Researcher: An arginine stands out on a helix of this site, among mostly hydrophobic neighbours. The target is an Xcc1710-like domain-containing protein from Pseudomonadota.

Target sequence: MKLHQTPRPTIPLITGFGDGYLQIGERRVTRSVLIGPGVLREDWGRSALAQLTSDDFADIVAMQVQILLLGTGPNQQFPHPSLLRTLIAAGIGVEVMDTLAAARTYNILVAEGRAVAAALLLPDAAP

Starting nanobody, numbered sequentially along the chain: QVQLAETGGGLVQPGGARTLSCAASESISGYNAVGWYRQAPGKPRELVAEIDNDGKKDYGDSLKGRFTISRDNAANTVNLQMNNLAPEDTALYYCNAFEWDGSRLRFYWGQGTQVTVSS

The predicted pose of the binder on its target:
């Protein structure tokens, strides 16, 4: 692999989709994850939307993205505006869908050159 | 798309009071939450107050007690009563509506109204 020295953030891509996991490059991720330009946070968030707080989204403003894709787990769920406070205040768009749909949409938007982040909830194995 | 128009801004003395009003171009009863944000020069925009469909109110840090939000679904307005204003409250105040239609999440913003608190 040639070494590239350009000042450009690495944009992780989701290379596989499975039951209870996502493949991101060479990593198999089984817990909720935040991804975007220069960011791969494997310990991000919690297993369910109801367990998140607005602090879980605070770092997204610094990514300078136009859109956050919020994958709410196996089913699409309503994110009360109190959860999205920092994103609303910053004018960052939010698209809400189930996690696999969000993962697929993320790859499409990255391939189109869009500045996008994805916050992807994965449930823990049965509690 | 709903249009939001803020009124009630202007110059006010420290310790004074002011009511901001936001008129919506269509019914606001269908929105999941409505509210007010503000942006002071050189600062990020921040929550002032919000009221959701259940009537639950949320306020920015240190604003509860001085600021009160209400909504009038019949008049299609969202009102912000501000008391004990201080120079730190000087900002452009924006009306906001939050909509979830079961598929897409949308935020709607007014043009803003300036409140200036000066000695």
């Amino acid at each position: 692999m040639k070494l590239h020295q350009t000042p450009r953030p690495t944009i992780p891509l989701i290379t596989g989709f499975g039951d209870g996991y996502l493949q991101i490059g060479e990593r198999r991720v089984t817990r909720s994850v935040l991804i975007g330009p220069g960011v791969l946070r494997e310990d991000w968030g919690r297993s369910a939307l109801a367990q998140l707080t607005s602090d879980d989204f605070a770092d997204i403003v610094a990514m300078q993205v136009q859109i956050l894709l919020l994958g709410t787990g196996p089913n699409q769920q309503f994110p009360h505006p109190s959860l999205l406070r920092t994103l609303i205040a910053a004018g960052i768009g939010v698209e809400v869908m189930d996690t696999l749909a969000a993962a697929r949409t993320y790859n499409i938007l990255v391939a189109e050159g869009r500045a996008v982040a994805a916050a992807l909830l994965l449930p823990d194995a049965a509690p | 798309q709903v249009q939001l128009a803020e009124t009630g801004g202007g110059l006010v003395q420290p310790g004074g009071a002011r009511t901001l009003s936001c008129a919506a171009s269509e019914s606001i009863s269908g929105y999941n939450a409505v509210g007010w944000y503000r942006q002071a020069p050189g600062k990020p925009r921040e929550l002032v107050a919000e009221i959701d469909n259940d009537g639950k109110k949320d306020y920015g840090d240190s604003l509860k007690g001085r600021f009160t939000i209400s909504r009038d679904n019949a008049a299609n307005t969202v009102n912000l009563q501000m008391n004990n204003l201080a120079p730190e409250d000087t900002a452009l105040y924006y009306c906001n509506a939050f909509e979830w239609d079961g598929s897409r999440l949308r935020f709607y913003w007014g043009q803003g109204t300036q409140v200036t608190v000066s000695s």

How do they meet?

Modeller: All structures and binding effects here are computed, with none measured. The target's Arg85 forms salt bridges with binder Glu50 and Asp58. The binder's CDR3 loop covers target Phe78, Pro79, Leu84, Ile88 and the strand from Val94 to Val96, while its framework reaches Ile88 and Ala89. Each trial is compared with the template, the best design so far.

Researcher: What does A33T/W100Y do?

Modeller: Predicted binding is much weaker. Binder Ala33, in CDR1, only grazes target Pro81, while Trp100, in CDR3, lies against target Gln76, Phe78 and Val96. The variant cannot be placed reliably, so contacts cannot tell us which swap matters.

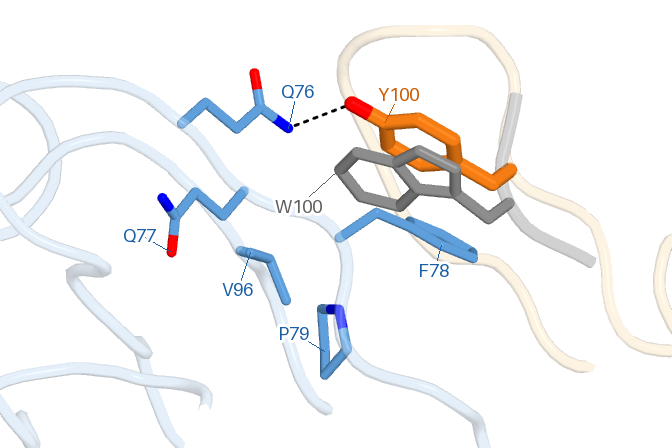
W100Y beside target Gln76, Phe78, Pro79 and Val96, with the old side chain gray, the new one orange and target residues blue. Each close-up shows one of several predicted models, with close polar atoms joined by dashes; the text counts only contacts that most of the models share.

Researcher: And R104S/L105P, in CDR3?

Modeller: It is expected to hurt badly, and the binding geometry becomes uncertain. Serine cannot replace Arg104's salt bridge to target Glu95. Leu105 touches target Pro79, Val94 and Val96, and proline there probably constrains the backbone awkwardly.

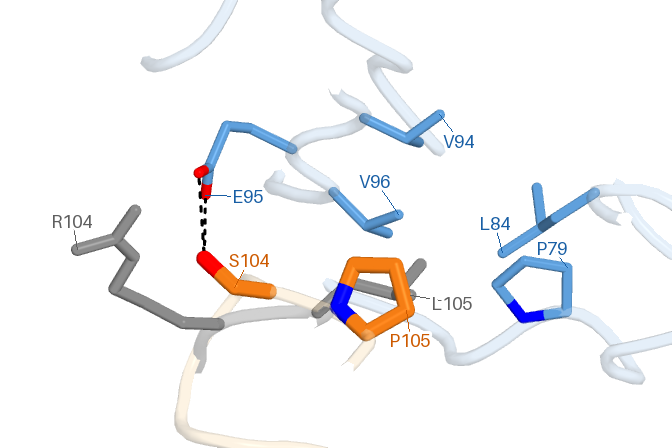
R104S/L105P near target Pro79, Val94, Glu95 and Val96.

Researcher: What about N96M/R104Y/L105I?

Modeller: Predicted affinity is lower. Binder Met96 makes no lasting contact. Ile105 keeps leucine's partners and adds a backbone hydrogen bond to target Val94, but Tyr104 rests against target Val94 and Glu95 without a salt bridge. Binder Glu50 also loses its bridge to target Arg85, so lost charge pairing may be the cost.

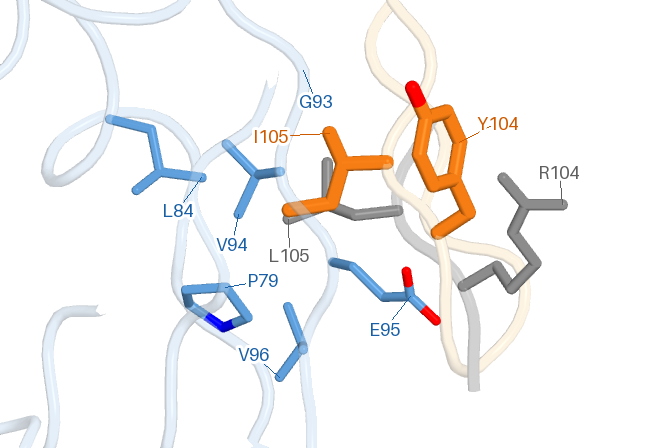
R104Y/L105I along target Val94, Glu95 and Val96.

Researcher: How does D101R/F107A fare?

Modeller: Predicted binding is stronger, and this becomes the template. Position 101 has no steady contact before or after. Phe107 covered target Ile88 and Val94, whereas alanine just brushes Ile88. The binder shifts, and its Trp100 gains target Pro79 and Leu84. Removing the ring may let CDR3 settle differently, though neither swap is tested alone.

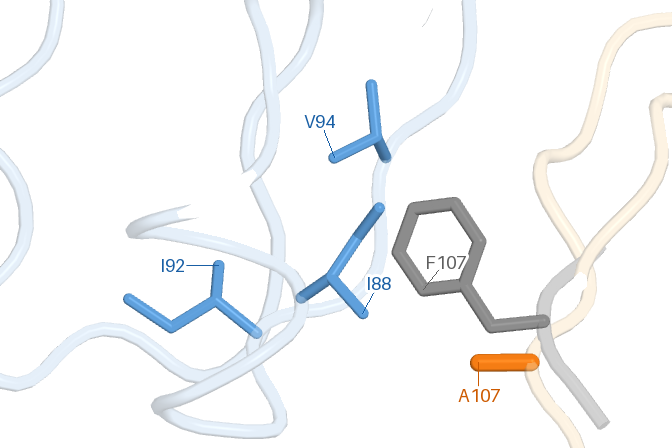
F107A near target Ile88, Ile92 and Val94.

Researcher: What happens with K56N/D58E/W100Y?

Modeller: That is expected to hurt. Binder position 56 stays out of contact, and Glu58 keeps the bridge to target Arg85 but fits less closely. Tyr100 gains a hydrogen bond to the backbone of target Pro79 while losing Leu84. The framework also loses contacts with target Ile88 and Ala89, which may matter.

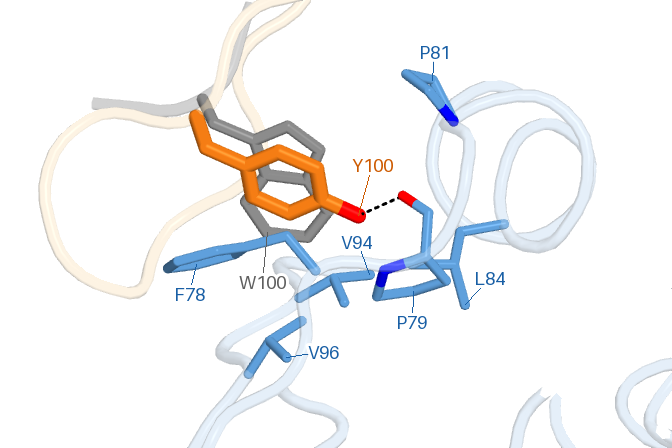
W100Y among target Phe78, Pro79, Leu84 and Val96.

Researcher: And D52Y/F98P/L105K?

Modeller: Predicted affinity is far lower, with no dependable placement. In the template, Asp52 hydrogen-bonds to target His80, Phe98 touches target Pro81 and Ile88, and Leu105 nestles among target Leu84, Ile88 and Val94. Putting a charged lysine into that greasy patch is one plausible problem.

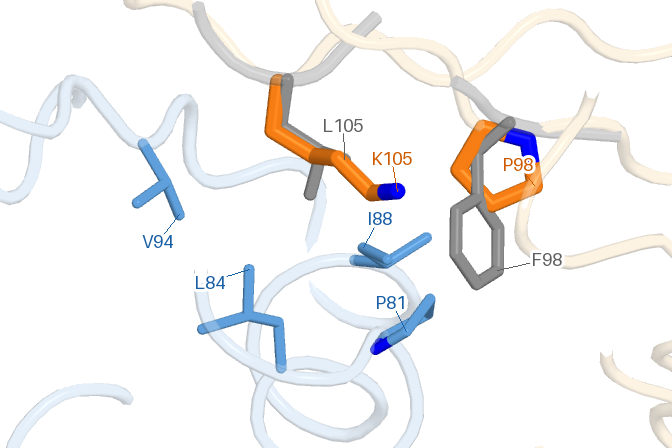
F98P/L105K near target Pro81, Leu84, Ile88 and Val94.

Researcher: What of S29T/D54G?

Modeller: Predicted binding is essentially unchanged, and the template stays. These CDR1 and CDR2 positions make no steady target contact in either form.

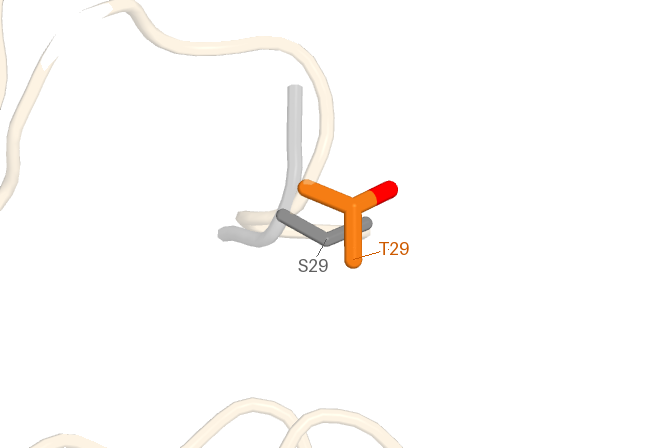
S29T, with no target residue close enough to draw.

Researcher: How about E50L/N96R/A107L?

Modeller: It is expected to hurt greatly, leaving the arrangement unresolved. Leu50 cannot bridge to target Arg85 as glutamate does. Binder Asn96 and Ala107 both skim target Ile88, so larger replacements might crowd it.

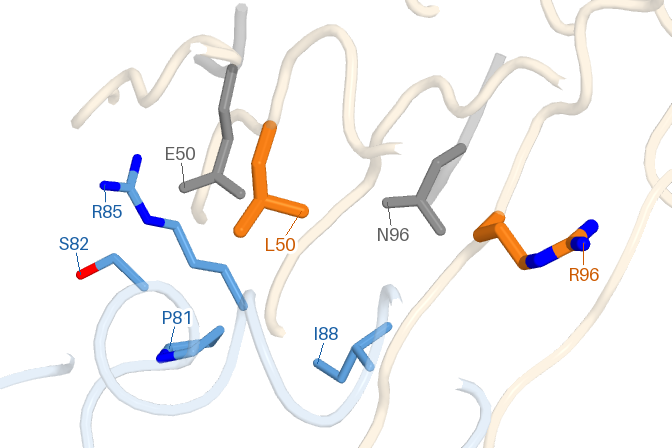
E50L/N96R near target Pro81, Ser82, Arg85 and Ile88.

Researcher: What comes of D58W/F98M/W100L?

Modeller: Much weaker predicted binding, again without a trustworthy structure. The swaps remove an acid paired with target Arg85, the ring against target Pro81 and Ile88, and the ring against target Phe78 and Pro79. Their effects cannot be separated.

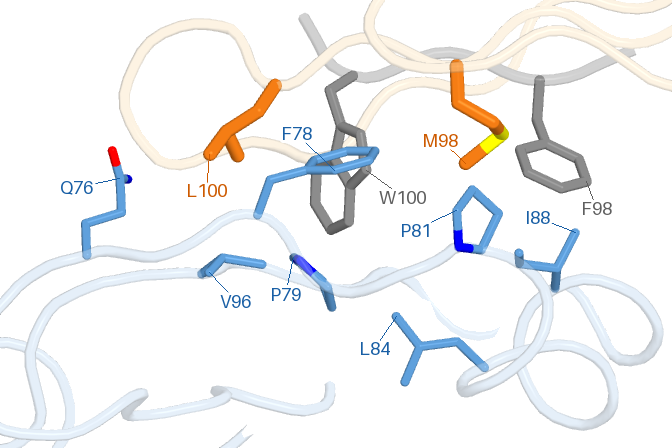
F98M/W100L near target Phe78, Pro79, Pro81 and Ile88.

Researcher: And D58E/W100Y/S103T?

Modeller: Predicted affinity is lower. Glu58 and Tyr100 behave as before. Thr103 keeps serine's hydrogen bonds to target Glu95 and the Val96 backbone, and reaches target Met97. Binder Arg45 and Trp109 again lose their holds on target Ala89 and Ile88, which casts suspicion on the shared D58E/W100Y pair.

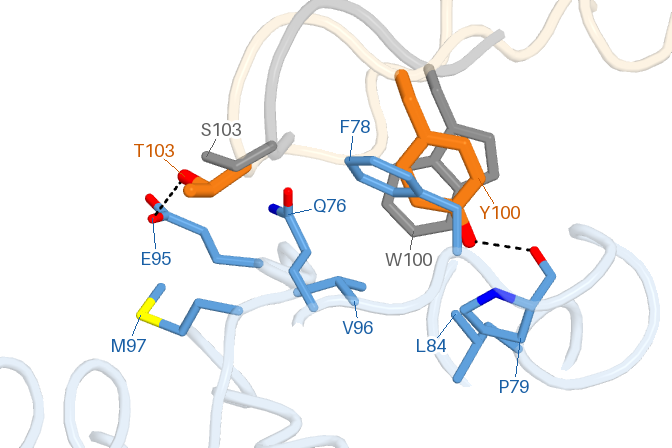
W100Y/S103T near target Phe78, Pro79, Glu95, Val96 and Met97.

Researcher: What does F98R/L105F/A107S do?

Modeller: Predicted binding is weaker. Arg98 keeps target Ile88 but loses Pro81, which binder Phe105 now reaches, and Ser107 hardly touches Ile88. Binder Glu50 loses its bridge to target Arg85. A positive charge beside the hydrophobic patch may be unwelcome.

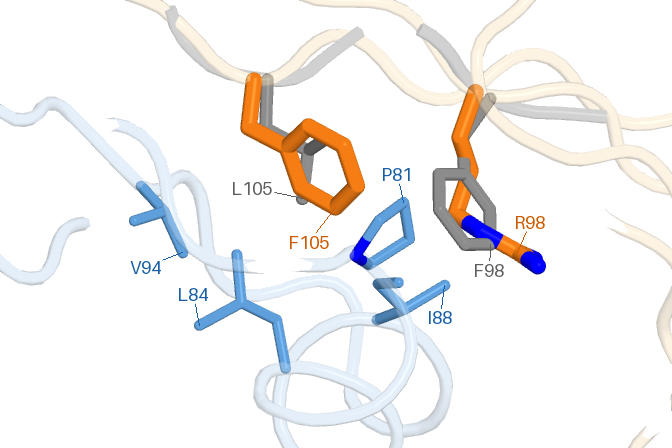
F98R/L105F near target Pro81, Leu84, Ile88 and Val94.

Researcher: What about E50K/L105I?

Modeller: This pair is expected to hurt a lot. Lys50 gives up the bridge to target Arg85 and lies against Pro81 and Ser82, while binder Asp61 picks up the arginine. Ile105 loses target Ile88. Like charges in close quarters and poorer hydrophobic filling could both contribute.

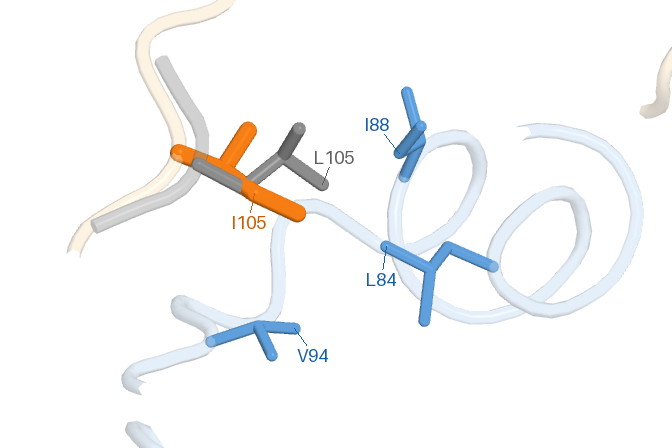
L105I beside target Leu84, Ile88 and Val94.

Researcher: And S103I/L105W?

Modeller: Predicted affinity is far lower, and no convincing complex emerges. Isoleucine lacks the hydroxyl that Ser103 offers target Glu95, and tryptophan may be too bulky for Leu105's space beside the target helix.

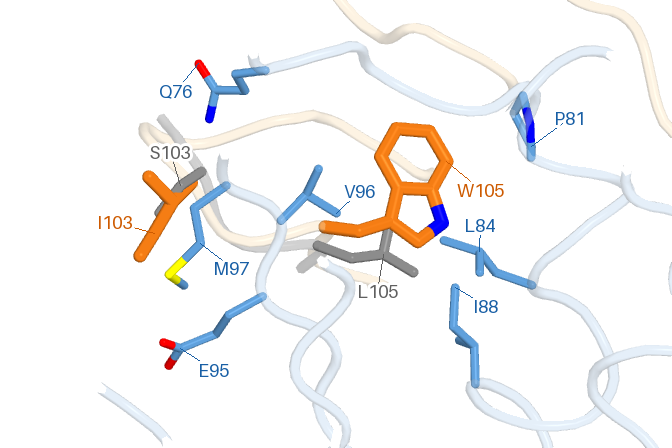
S103I/L105W near target Leu84, Ile88, Glu95 and Val96.

Researcher: How does G102A/S103A/R104Y fare?

Modeller: It is expected to hurt. Ala102, like glycine, only grazes target Phe78. Ala103 keeps the backbone bond to target Val96 but loses the hydrogen bond to Glu95, and Tyr104 trades the Glu95 salt bridge for contact with target Val94. That glutamate loses both polar partners, the likely cost.

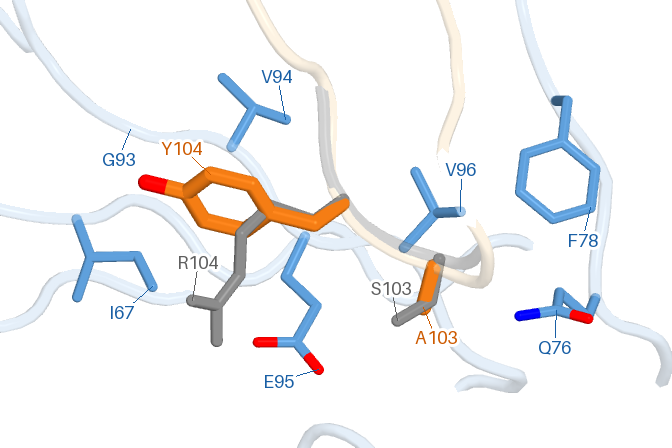
S103A/R104Y along target Val94, Glu95 and Val96.

Researcher: What happens with Y31F/F98T/W100Y?

Modeller: Predicted binding is much stronger, giving a new template. Binder position 31 stays out of contact. Thr98 keeps target Ile88 and releases Pro81. Tyr100 gives up target Leu84 and Val96, but holds Phe78 and Pro79 and hydrogen-bonds to the Pro79 backbone. That bond also appears in weaker designs, so it cannot explain the gain alone. Perhaps tyrosine fits better with a small neighbour at 98.

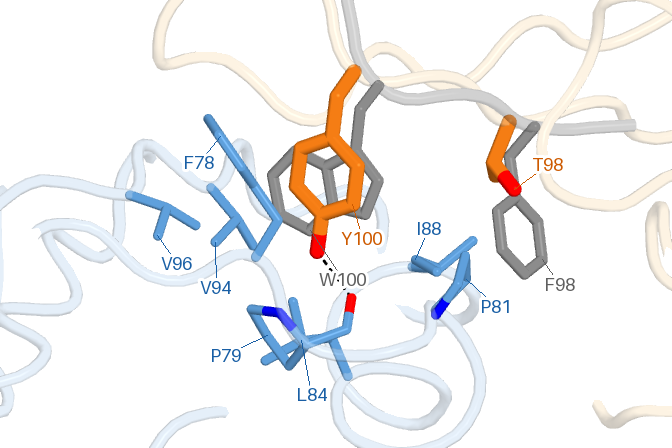
F98T/W100Y near target Phe78, Pro79, Pro81 and Ile88.

Researcher: And A33T/E50L?

Modeller: Predicted affinity is higher, so both are carried forward. Thr33 sits against target Pro81, which alanine barely reached, and Leu50 meets target Ser82. Binder Glu50's and Asp58's bridges to target Arg85 both disappear, while the framework gains contact with target Ile88 and Ala89. Closer packing apparently compensates. Each swap appeared earlier in a much weaker combination, so context seems to matter.

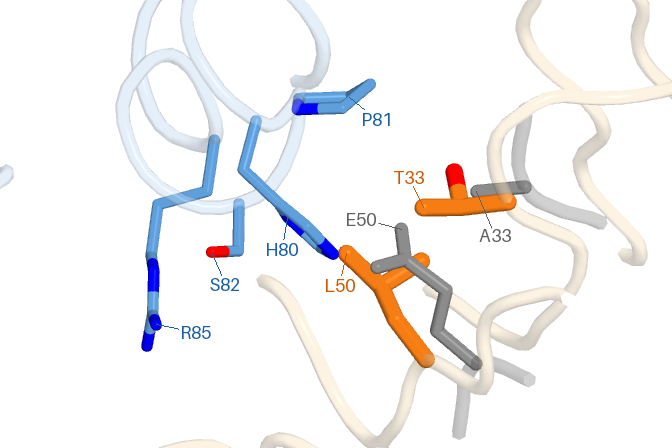
A33T/E50L near target His80, Pro81, Ser82 and Arg85.

Researcher: What about T33W/R104N/L105V?

Modeller: Predicted binding is weaker. Trp33 reaches target Pro81 and Ile88, and Asn104 replaces the salt bridge to target Glu95 with hydrogen bonds. Val105 stays with target Val94 but loses Pro81, Leu84 and Ile88, and binder Tyr100 loses contact with target Pro79. The shorter valine probably leaves the patch underfilled.

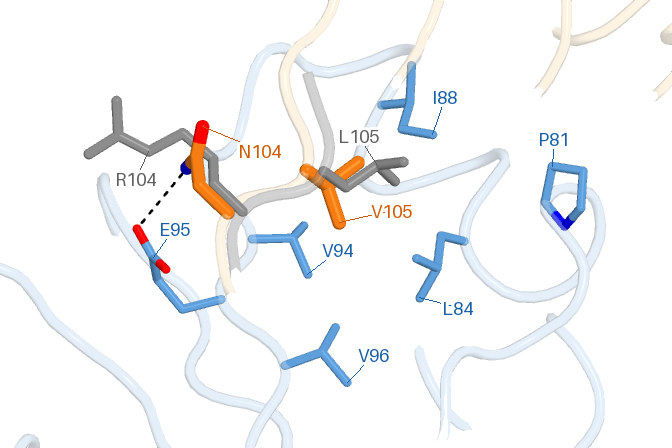
R104N/L105V near target Pro81, Leu84, Ile88, Val94 and Glu95.

Researcher: Which design comes out best overall?

Modeller: The one carrying Y31F/A33T/E50L/F98T/W100Y/D101R/F107A, whose predicted binding is much stronger than the start's, with a confidently modelled interface.

Its sequence: QVQLAETGGGLVQPGGARTLSCAASESISGFNTVGWYRQAPGKPRELVALIDNDGKKDYGDSLKGRFTISRDNAANTVNLQMNNLAPEDTALYYCNATEYRGSRLRAYWGQGTQVTVSS

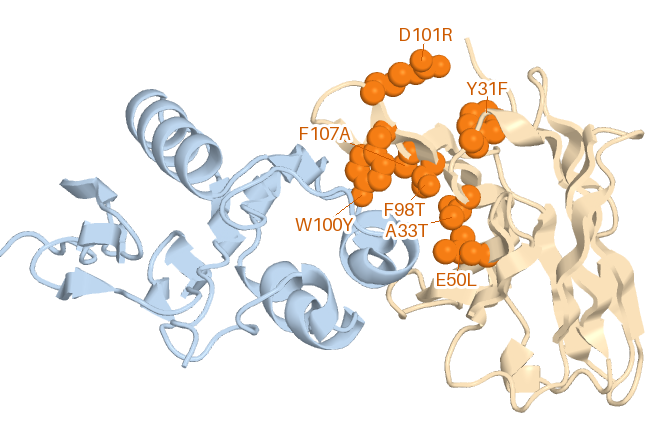
The whole final complex, target pale blue and binder pale orange, with side chains that differ from the start as orange spheres.

Researcher: So what does this target want from a binder?

Modeller: The predictions favor a CDR3 that hydrogen-bonds along the backbone of target Val94 and Val96, with binder Ser103 and Arg104 serving target Glu95. They favor Leu105 against target Pro81, Leu84 and Ile88, and an aromatic at 100 over target Phe78 and Pro79, best as tyrosine alongside Thr98 and a small residue at 107.

Around the helix, binder Thr33 and Leu50 meet target Pro81 and Ser82, Asp52 hydrogen-bonds to target His80, and framework Tyr37, Arg45 and Trp109 hold target Ile88 and Ala89. Salt bridges to target Arg85 appear dispensable.

The predictions argue against replacing binder Leu105, stripping target Glu95 of its partners, or putting positive charge at binder 50, 96 or 98. Since the swaps come in groups, these preferences describe combinations more firmly than single residues.